Nanobody design against the KTSC domain-containing protein of Polaribacter atrinae

Target sequence: MKKKYLLIVILFLSFNTFSQKTKCEDLIKYAKEESFYNEEISSYELSESSWLKKVKAYHFRNNSTLIIAEIKLKNSYETKKYVFCGVSFDTWVIFKTSVNQHNTTYGERFHKYIFNNKCDCN

Starting nanobody, numbered sequentially like the target: QVQLVESGGGLVQAGGSLRLSCAASRSDVNVLLIGWYRQAPGKQRELVADIAISGKIKYADSVKGRFTIARDNAKNTAYLQMNSLKPEDTAVYYCNAHLISLSFQQLWGQGTQVTVSS

Predicted starting complex, target first:
Amino acid sequence: MKKKYLLIVILFLSFNTFSQKTKCEDLIKYAKEESFYNEEISSYELSESSWLKKVKAYHFRNNSTLIIAEIKLKNSYETKKYVFCGVSFDTWVIFKTSVNQHNTTYGERFHKYIFNNKCDCN
Amino acid sequence: QVQLVESGGGLVQAGGSLRLSCAASRSDVNVLLIGWYRQAPGKQRELVADIAISGKIKYADSVKGRFTIARDNAKNTAYLQMNSLKPEDTAVYYCNAHLISLSFQQLWGQGTQVTVSS
């Protein structure tokens, strides 16, 4: 009989009962423990955004970035915390730096570069 | 255009010490993370130690208490003090840095042989 190898891969596919998605809080804990650098877009820099209220990034040795954002819900005074995965450090730098991107806001760049990268967590 | 300039290494008897250094060739870059990986013959490359611009340090379990990493941010330089060396520390040591200037770069040094004789 051939020996089977168990490869532990974090997949986005989940099945019922005993197949659980990773908790978002566990990803946040991992990011705090395993990132080598973190940074936050200041509240002053975000003050002109009607919907993007907080952005914090955690950078990992494999050049990936985990991003935590607080986003104002449409037709609500409340914000919700979202976690974004699979963002490269290069993509983060493009989002963060706007020196040569006249007429763009943090909100516009967040929507363009980050928003579609929500982590598969609950 | 940015290079990592490595120094140190060589042959040492078991129980001895060596000091490696690694510097970015330009001062106008922001070195976010710098450290060493090592690769012994027939083995996978493994992290030895690194230090972030924040001062956060990571060591491999096999070197904790024997190796010390530090950095001089003004010189964009890291230092690895390797004490109580063992034959199993014999490997090629590669400096690795994550840095940003106009864009993000990950750089590797050319490698430095460390040989620990019994």

All structures and outcomes here are computed predictions, and none has been tested by experiment.

Round 1. I53L/F104L changes two hydrophobic binder residues. In CDR2, I53 rests against target Y37, and in CDR3, F104 lies on target N63, F89 and D90. The predicted effect on binding, judged against the starting design, is a reduction. The variant cannot be placed reliably on the target. Both replacements keep hydrophobic character, so shape may matter, but either could be responsible.

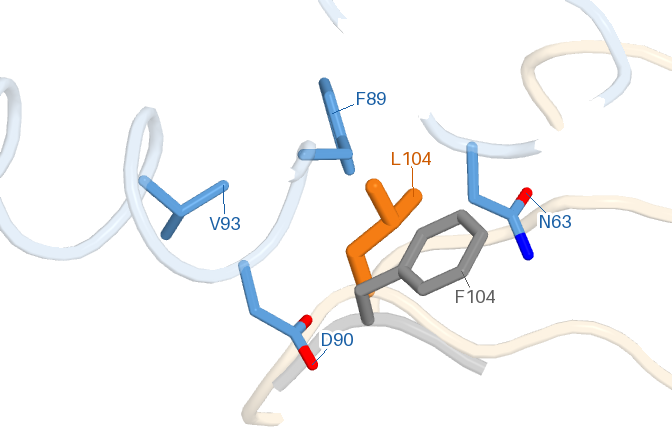
F104L laid onto the earlier design's pose near target N63, F89, D90 and V93, with the old side chain gray, the new one orange and target residues blue. Only one of the repeated predictions is pictured each time, with dashes for its possible hydrogen bonds; the text follows the consensus of the predictions, so the two can differ.

Round 2. S101R puts a long, positive side chain in CDR3, where the serine has no lasting contact with the target. With this replacement, binding is likely to be poorer. No dependable complex emerges, and since the serine has no steady contact to lose, the contacts do not explain why.

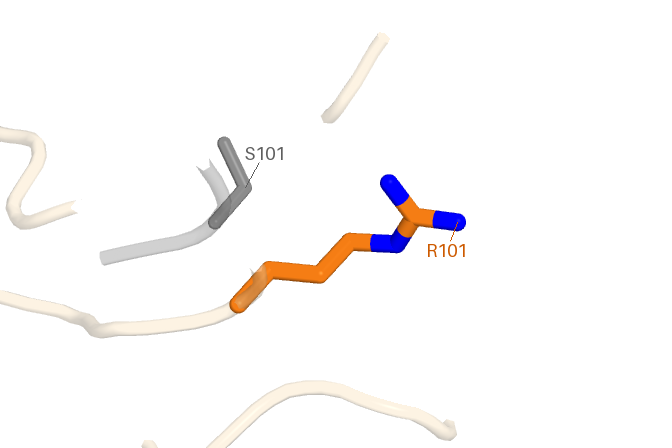
S101R, with no target residue close enough to be drawn.

Round 3. H98Y/Q106E alters two CDR3 residues: H98 hydrogen-bonds to target N63, and Q106 only grazes target R61 and N63. Under this pair, predicted binding is worse. The binding geometry becomes uncertain. A glutamate near the target's arginine looks reasonable on charge alone, but its effect cannot be separated from the tyrosine's.

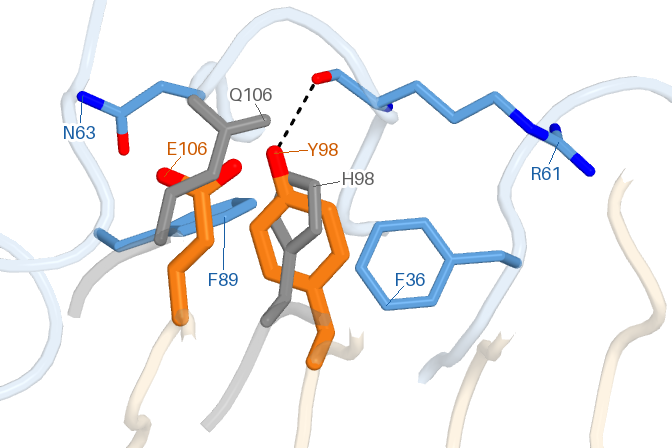
H98Y/Q106E with target F36, R61, N63 and F89.

Round 4. Q106R alone makes that same peripheral glutamine, beside target R61 and N63, positive. The binder carrying it is predicted to underperform the starting design, which remains the best design so far. There is no trustworthy pose to inspect. Repulsion from target R61 is conceivable, but the variant with glutamate here also loses, so charge may not be the explanation.

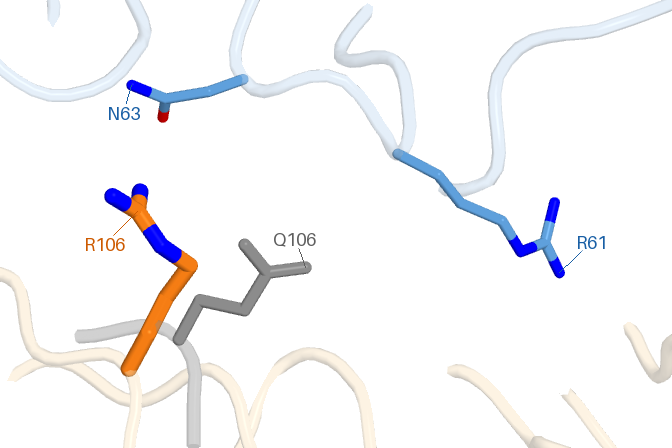
Q106R beside target R61 and N63.

Round 5. L32F/D50E enlarges CDR1 residue L32, which sits against target F89, and lengthens CDR2 residue D50, which forms a salt bridge with target R61. The predicted effect on binding is a large reduction. The nanobody finds no settled position. Phenylalanine may crowd the target's aromatic surface, or glutamate's extra methylene may misplace the charge.

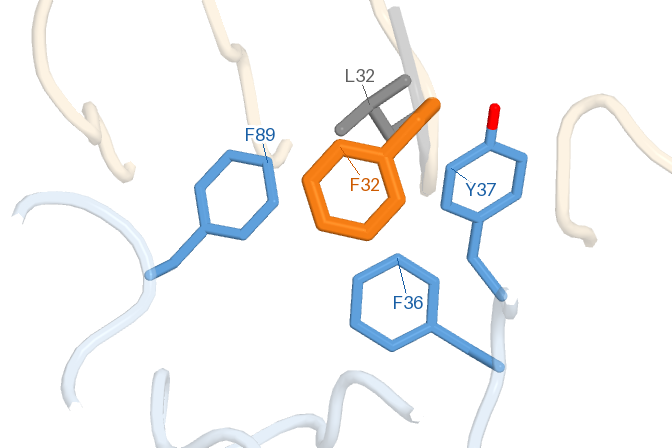
L32F laid onto the earlier design's pose, with target F36, Y37 and F89.

Round 6. H98Y/F104G replaces the binder histidine that hydrogen-bonds to target N63 and removes the ring that covers target N63, F89 and D90. With both changes, binding is likely to be better, and this becomes the best design so far. Y98 lies against target F36, R61, N63 and F89 and hydrogen-bonds to the backbone of R61 and N63, while G104 only brushes target F89, D90 and V93. Binder L32 gains target F36, although binder A52 loses it and binder K56 loses its bond to the backbone of target S35. Tyrosine appears to suit this site by offering both a ring for packing and a hydroxyl for bonding. Since H98Y also appears in the losing pair of round 3, it may need the room or flexibility that glycine provides, or Q106E may have masked its benefit.

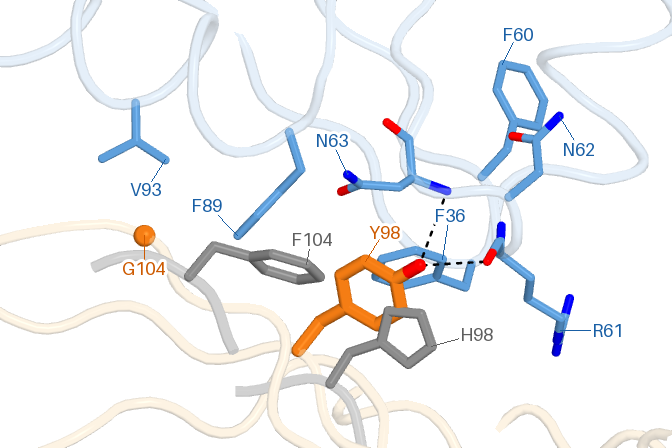
H98Y/F104G among target F36, R61, N63, F89 and V93.

Round 7. I53F/G104N puts a ring in place of the binder isoleucine on target Y37 and adds a side chain to the glycine near target F89, D90 and V93. Under these replacements, predicted binding is far worse. Neither new residue holds a steady contact. Binder L102 reaches target V99 and binder Q105 reaches target F89 and D90, but Y98 loses target R61 and I100 loses target F89. CDR3 seems to shift, giving up central contacts for others, though either replacement could be the cause.

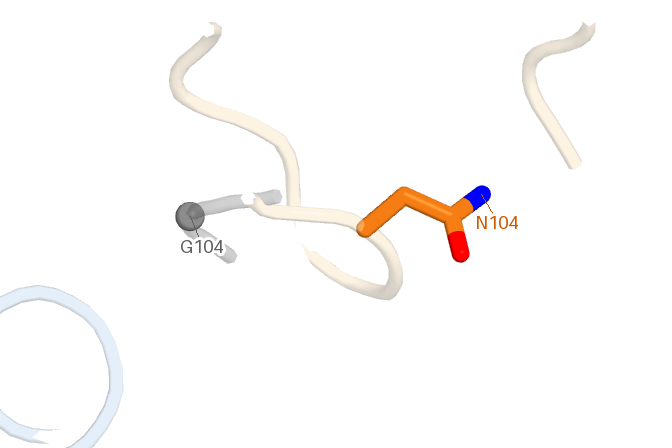
G104N with the old binder laid onto the new pose and no target residue close enough to be drawn.

Round 8. L33Q/K58W changes CDR1 residue L33, which rests on target F36, and CDR2 residue K58, which lies against target R61 despite their like charges. This binder is predicted to underperform the best design so far by a wide margin. Its placement is unreliable. Any relief of repulsion is presumably outweighed by a polar amide facing the target's phenylalanine, by tryptophan's bulk, or by both.

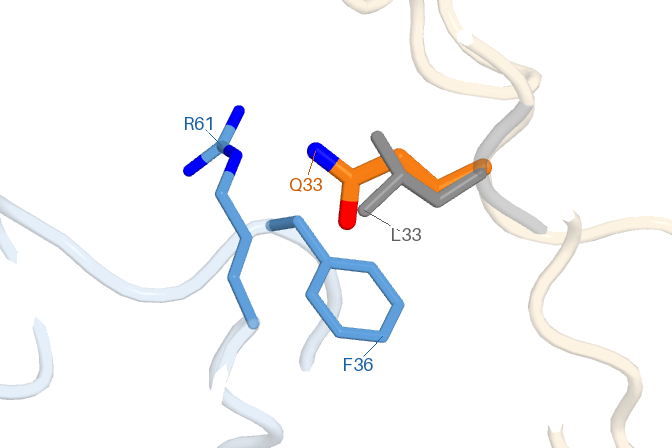
L33Q laid onto the earlier design's pose, with target F36 and R61.

Round 9. K56E reverses the charge of a CDR2 lysine that hydrogen-bonds to the backbone of target E33. The predicted effect on binding is about neutral, and the lysine is kept. E56 makes no lasting contact. Losing the bond at no clear cost suggests that it contributes little, as is common for flexible, solvent-exposed side chains.

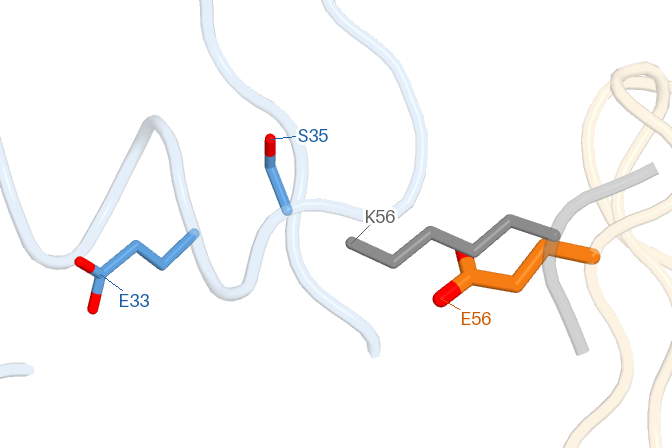
K56E near target E33 and S35.

Round 10. L33H/S103G replaces the binder leucine on target F36 and a CDR3 serine that just reaches target V93. With this pair, binding is likely to be much poorer. No reliable arrangement is found. As in round 8, a more polar residue at binder position 33 accompanies a large loss, hinting that target F36 needs a hydrophobic partner. However, a second glycine beside G104 could also loosen the loop too much.

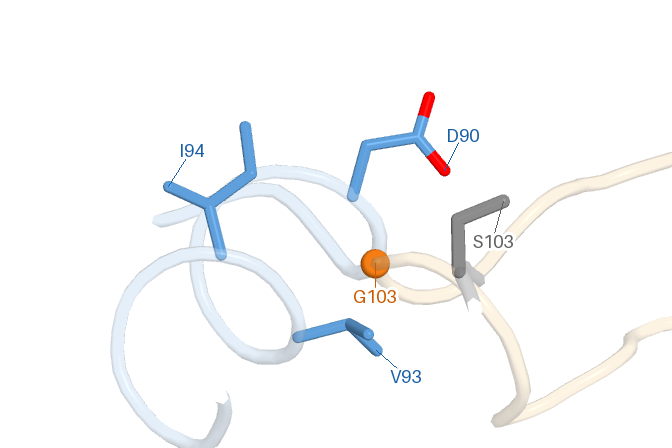
S103G laid onto the earlier design's pose, with target D90, V93 and I94.

Round 11. S54D/S101R charges two binder serines, in CDR2 and CDR3, neither in steady contact with the target. Under these replacements, predicted binding is better, and both are carried forward. D54 still has no steady partner, and R101 only skims target V93. The gains lie nearby: binder L102 meets target V99, and binder Q105 packs against target F89 and hydrogen-bonds through its backbone to target D90. The benefit may be an indirect one on the loop's position, though round 7 gains similar contacts and loses. S101R alone is unfavorable in round 2, so the difference could lie in D54 or in the remodelled CDR3.

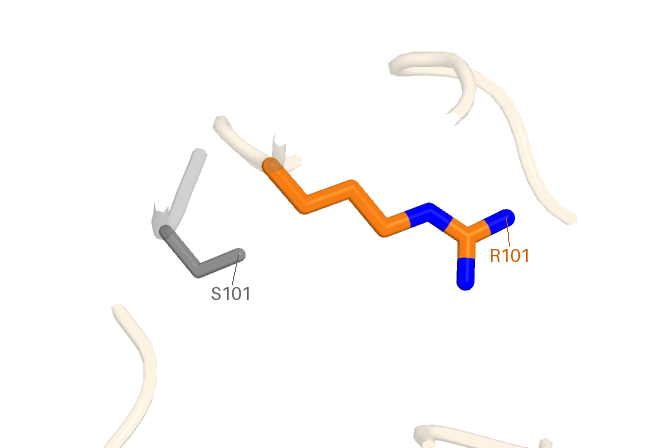
S101R, with no target residue near enough to appear.

Round 12. G104K/Q105L changes neighboring CDR3 residues. G104 lightly touches target D90, while Q105 lies on target F89, D90 and V93 and bonds to D90 through both side chain and backbone. The binder carrying this pair is predicted to fall far short of the best design so far. It has no well-defined pose. Leucine cannot supply the side-chain hydrogen bond, and lysine, although opposite in charge to the target's aspartate, may not fit the space or backbone shape that glycine allows.

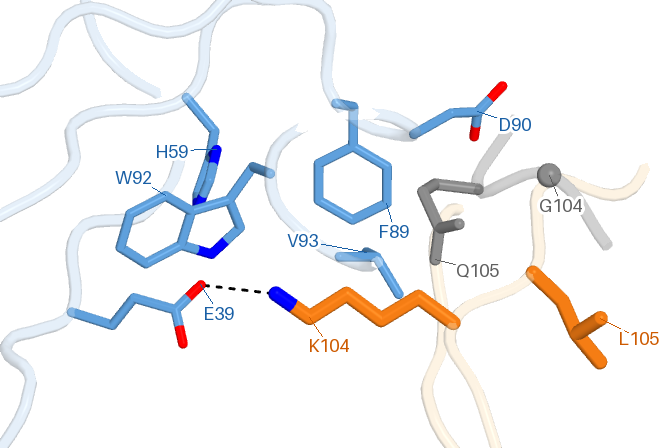
G104K/Q105L with target E39, H59, F89, D90, W92 and V93.

Round 13. L32W/G104N enlarges the binder leucine now nestled among target F36, Y37 and F89, and replaces the glycine at the edge of target D90. The predicted effect on binding is a large reduction. The complex is too uncertain to read. Both aromatic replacements at binder position 32 now belong to large losses, as does every replacement of G104. That suggests limited room at these positions, although none of these changes is tested alone.

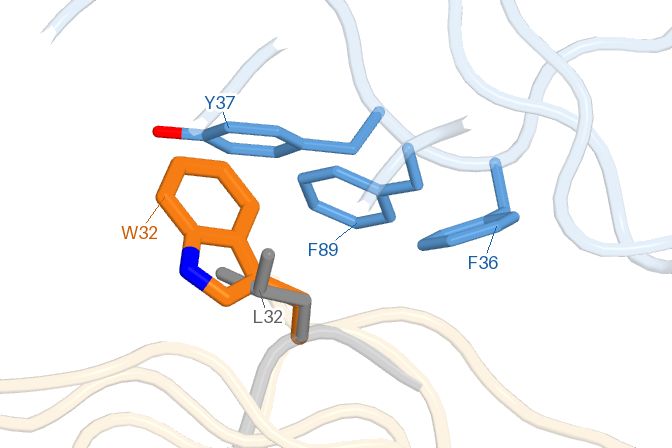
L32W laid onto the earlier design's pose, with target F36, Y37 and F89.

Round 14. Q105T shortens the binder glutamine that covers target F89, D90 and V93 and hydrogen-bonds to D90. With this single replacement, binding is likely to be better, and it joins the best design so far. T105 keeps the packing on target F89 and D90 and both kinds of bond to D90, and adds a hydrogen bond to target N63. It gives up target V93, but binder L102 now settles on target V93 and I94. A short, branched side chain with a hydroxyl probably bridges the two polar target residues with little flexibility to lose, while letting the loop lie closer to the target's helix.

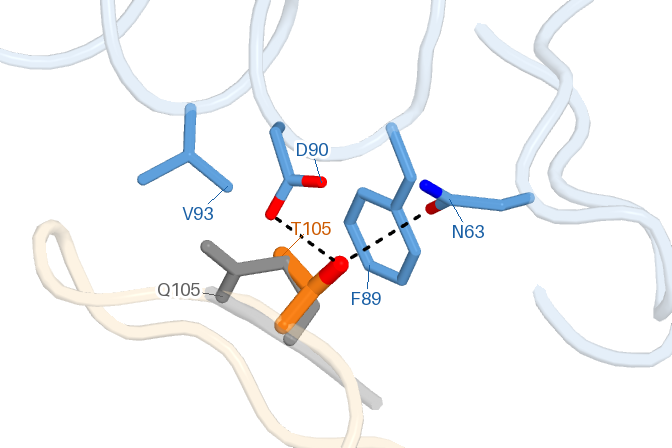
Q105T with target N63, F89, D90 and V93.

Round 15. Y98N/R101W removes the binder tyrosine that spans target F36, R61, N63 and F89, and puts a large ring in place of the arginine skimming target V93. Under this pair, predicted binding is far worse. No convincing pose remains. Asparagine probably cannot fill the tyrosine's space or reach its backbone partners, though the tryptophan may share the blame.

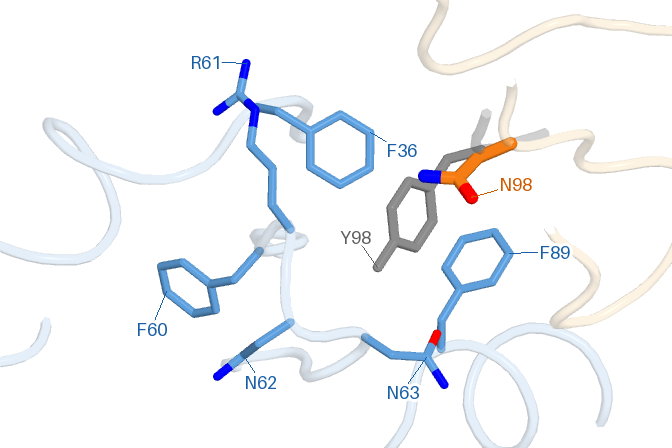
Y98N with target F36, R61, N63 and F89.

Round 16. R101S/T105Q restores two starting residues, replacing the binder arginine that grazes target V93 and the threonine bonded to target N63 and D90. This binder is predicted to underperform the best design so far by a large margin. S101 brushes target V93 and T97, and Q105 only brushes target F89 and D90. Binder Q106 takes over contact with target N63 and the backbone bond to D90, while L102 leaves target V93 and I94 and L32 leaves target F36. The loop appears to slip out of register. That fits the value of threonine in round 14, and R101 may also help hold the arrangement.

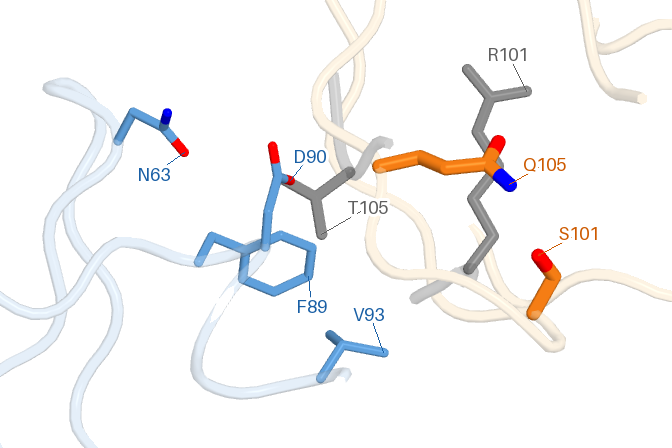
R101S/T105Q with target N63, F89, D90 and V93.

Round 17. D50V/L102Q changes the binder aspartate that pairs with target R61 and the leucine lying on target V93, I94 and T97. The predicted effect on binding is a large reduction. The variant has no dependable placement. Valine cannot form the salt bridge, and glutamine is a poor match for a largely hydrophobic helix face, so either could account for the loss.

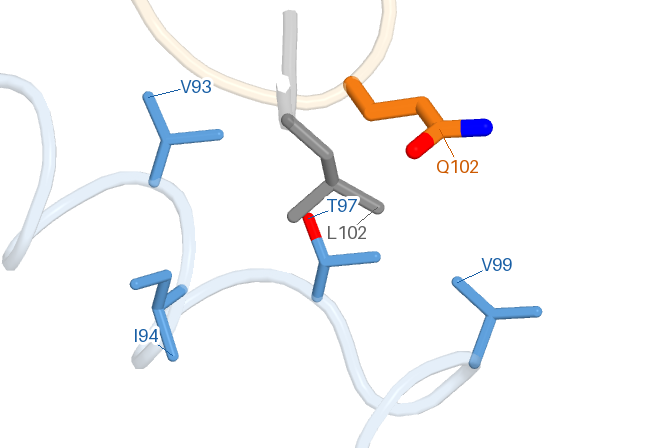
L102Q laid onto the earlier design's pose, with target V93, I94, T97 and V99.

Round 18. Y98Q alone replaces the binder tyrosine that packs against target F36, R61, N63 and F89 and bonds to the backbone of R61 and N63. With this replacement, binding is likely to be much poorer. Q98 still touches target F36 and F89 but loses R61 and N63, hydrogen bonds included. Binder L32 also loses target F36, L33 loses target R61 and I100 loses target F89, while K56 regains its bond to the backbone of target S35. This isolates the tyrosine's importance and suggests that its rigid ring and long reach also keep neighboring binder residues seated.

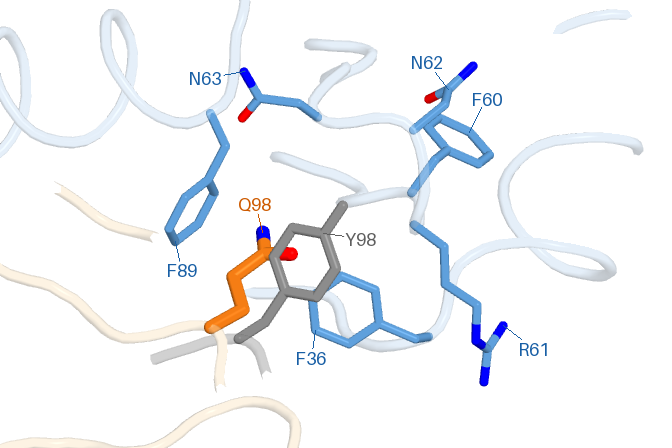
Y98Q with target F36, R61, N63 and F89.

The best design overall is that of round 14, carrying S54D/H98Y/S101R/F104G/Q105T. It is predicted to bind far better than the starting nanobody, and its modelled interface is confident.

Final sequence: QVQLVESGGGLVQAGGSLRLSCAASRSDVNVLLIGWYRQAPGKQRELVADIAIDGKIKYADSVKGRFTIARDNAKNTAYLQMNSLKPEDTAVYYCNAYLIRLSGTQLWGQGTQVTVSS

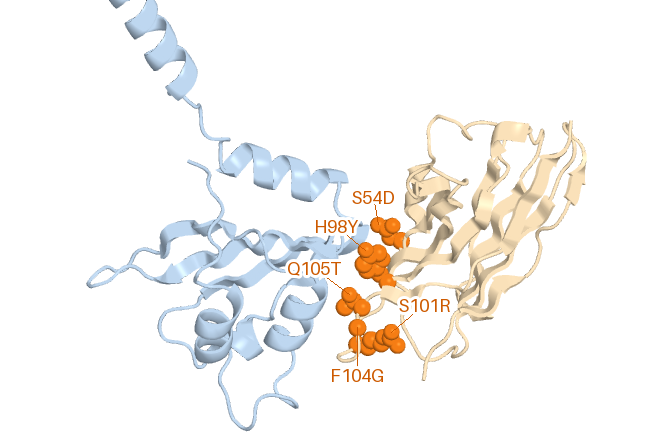
The whole final complex, with the target pale blue, the binder pale orange and the side chains that differ from the start as orange spheres.

The predictions favor a binder that covers the target's aromatic F36, Y37 and F89 while satisfying the polar R61, N63 and D90 beside them. The firmest evidence is at two CDR3 positions. Binder position 98 favors tyrosine, which packs between target F36 and F89 and reaches the backbone of R61 and N63. Binder position 105 favors threonine, which bonds to target N63 and D90.

Around these, the favored design uses medium-sized aliphatic side chains: L32, L33 and I53 on the target's aromatic patch, and I100 and L102 along the helix bearing target V93 and I94. It keeps D50 paired with target R61 and has glycine at binder position 104. These preferences are less certain because they rest on paired replacements or, for I100, on contacts alone. Binder D54 and R101 help as a pair with little direct contact, and binder position 56 tolerates either lysine or glutamate.

The predictions argue against amides at binder position 98 and, more tentatively, against large rings at 32 or 53, polar residues at 33 or 102, changes to D50, a side chain at 104 once Y98 is present, and charge at 106. They also favor judging each replacement in context, since H98Y and S101R each appear in both a losing and a winning design.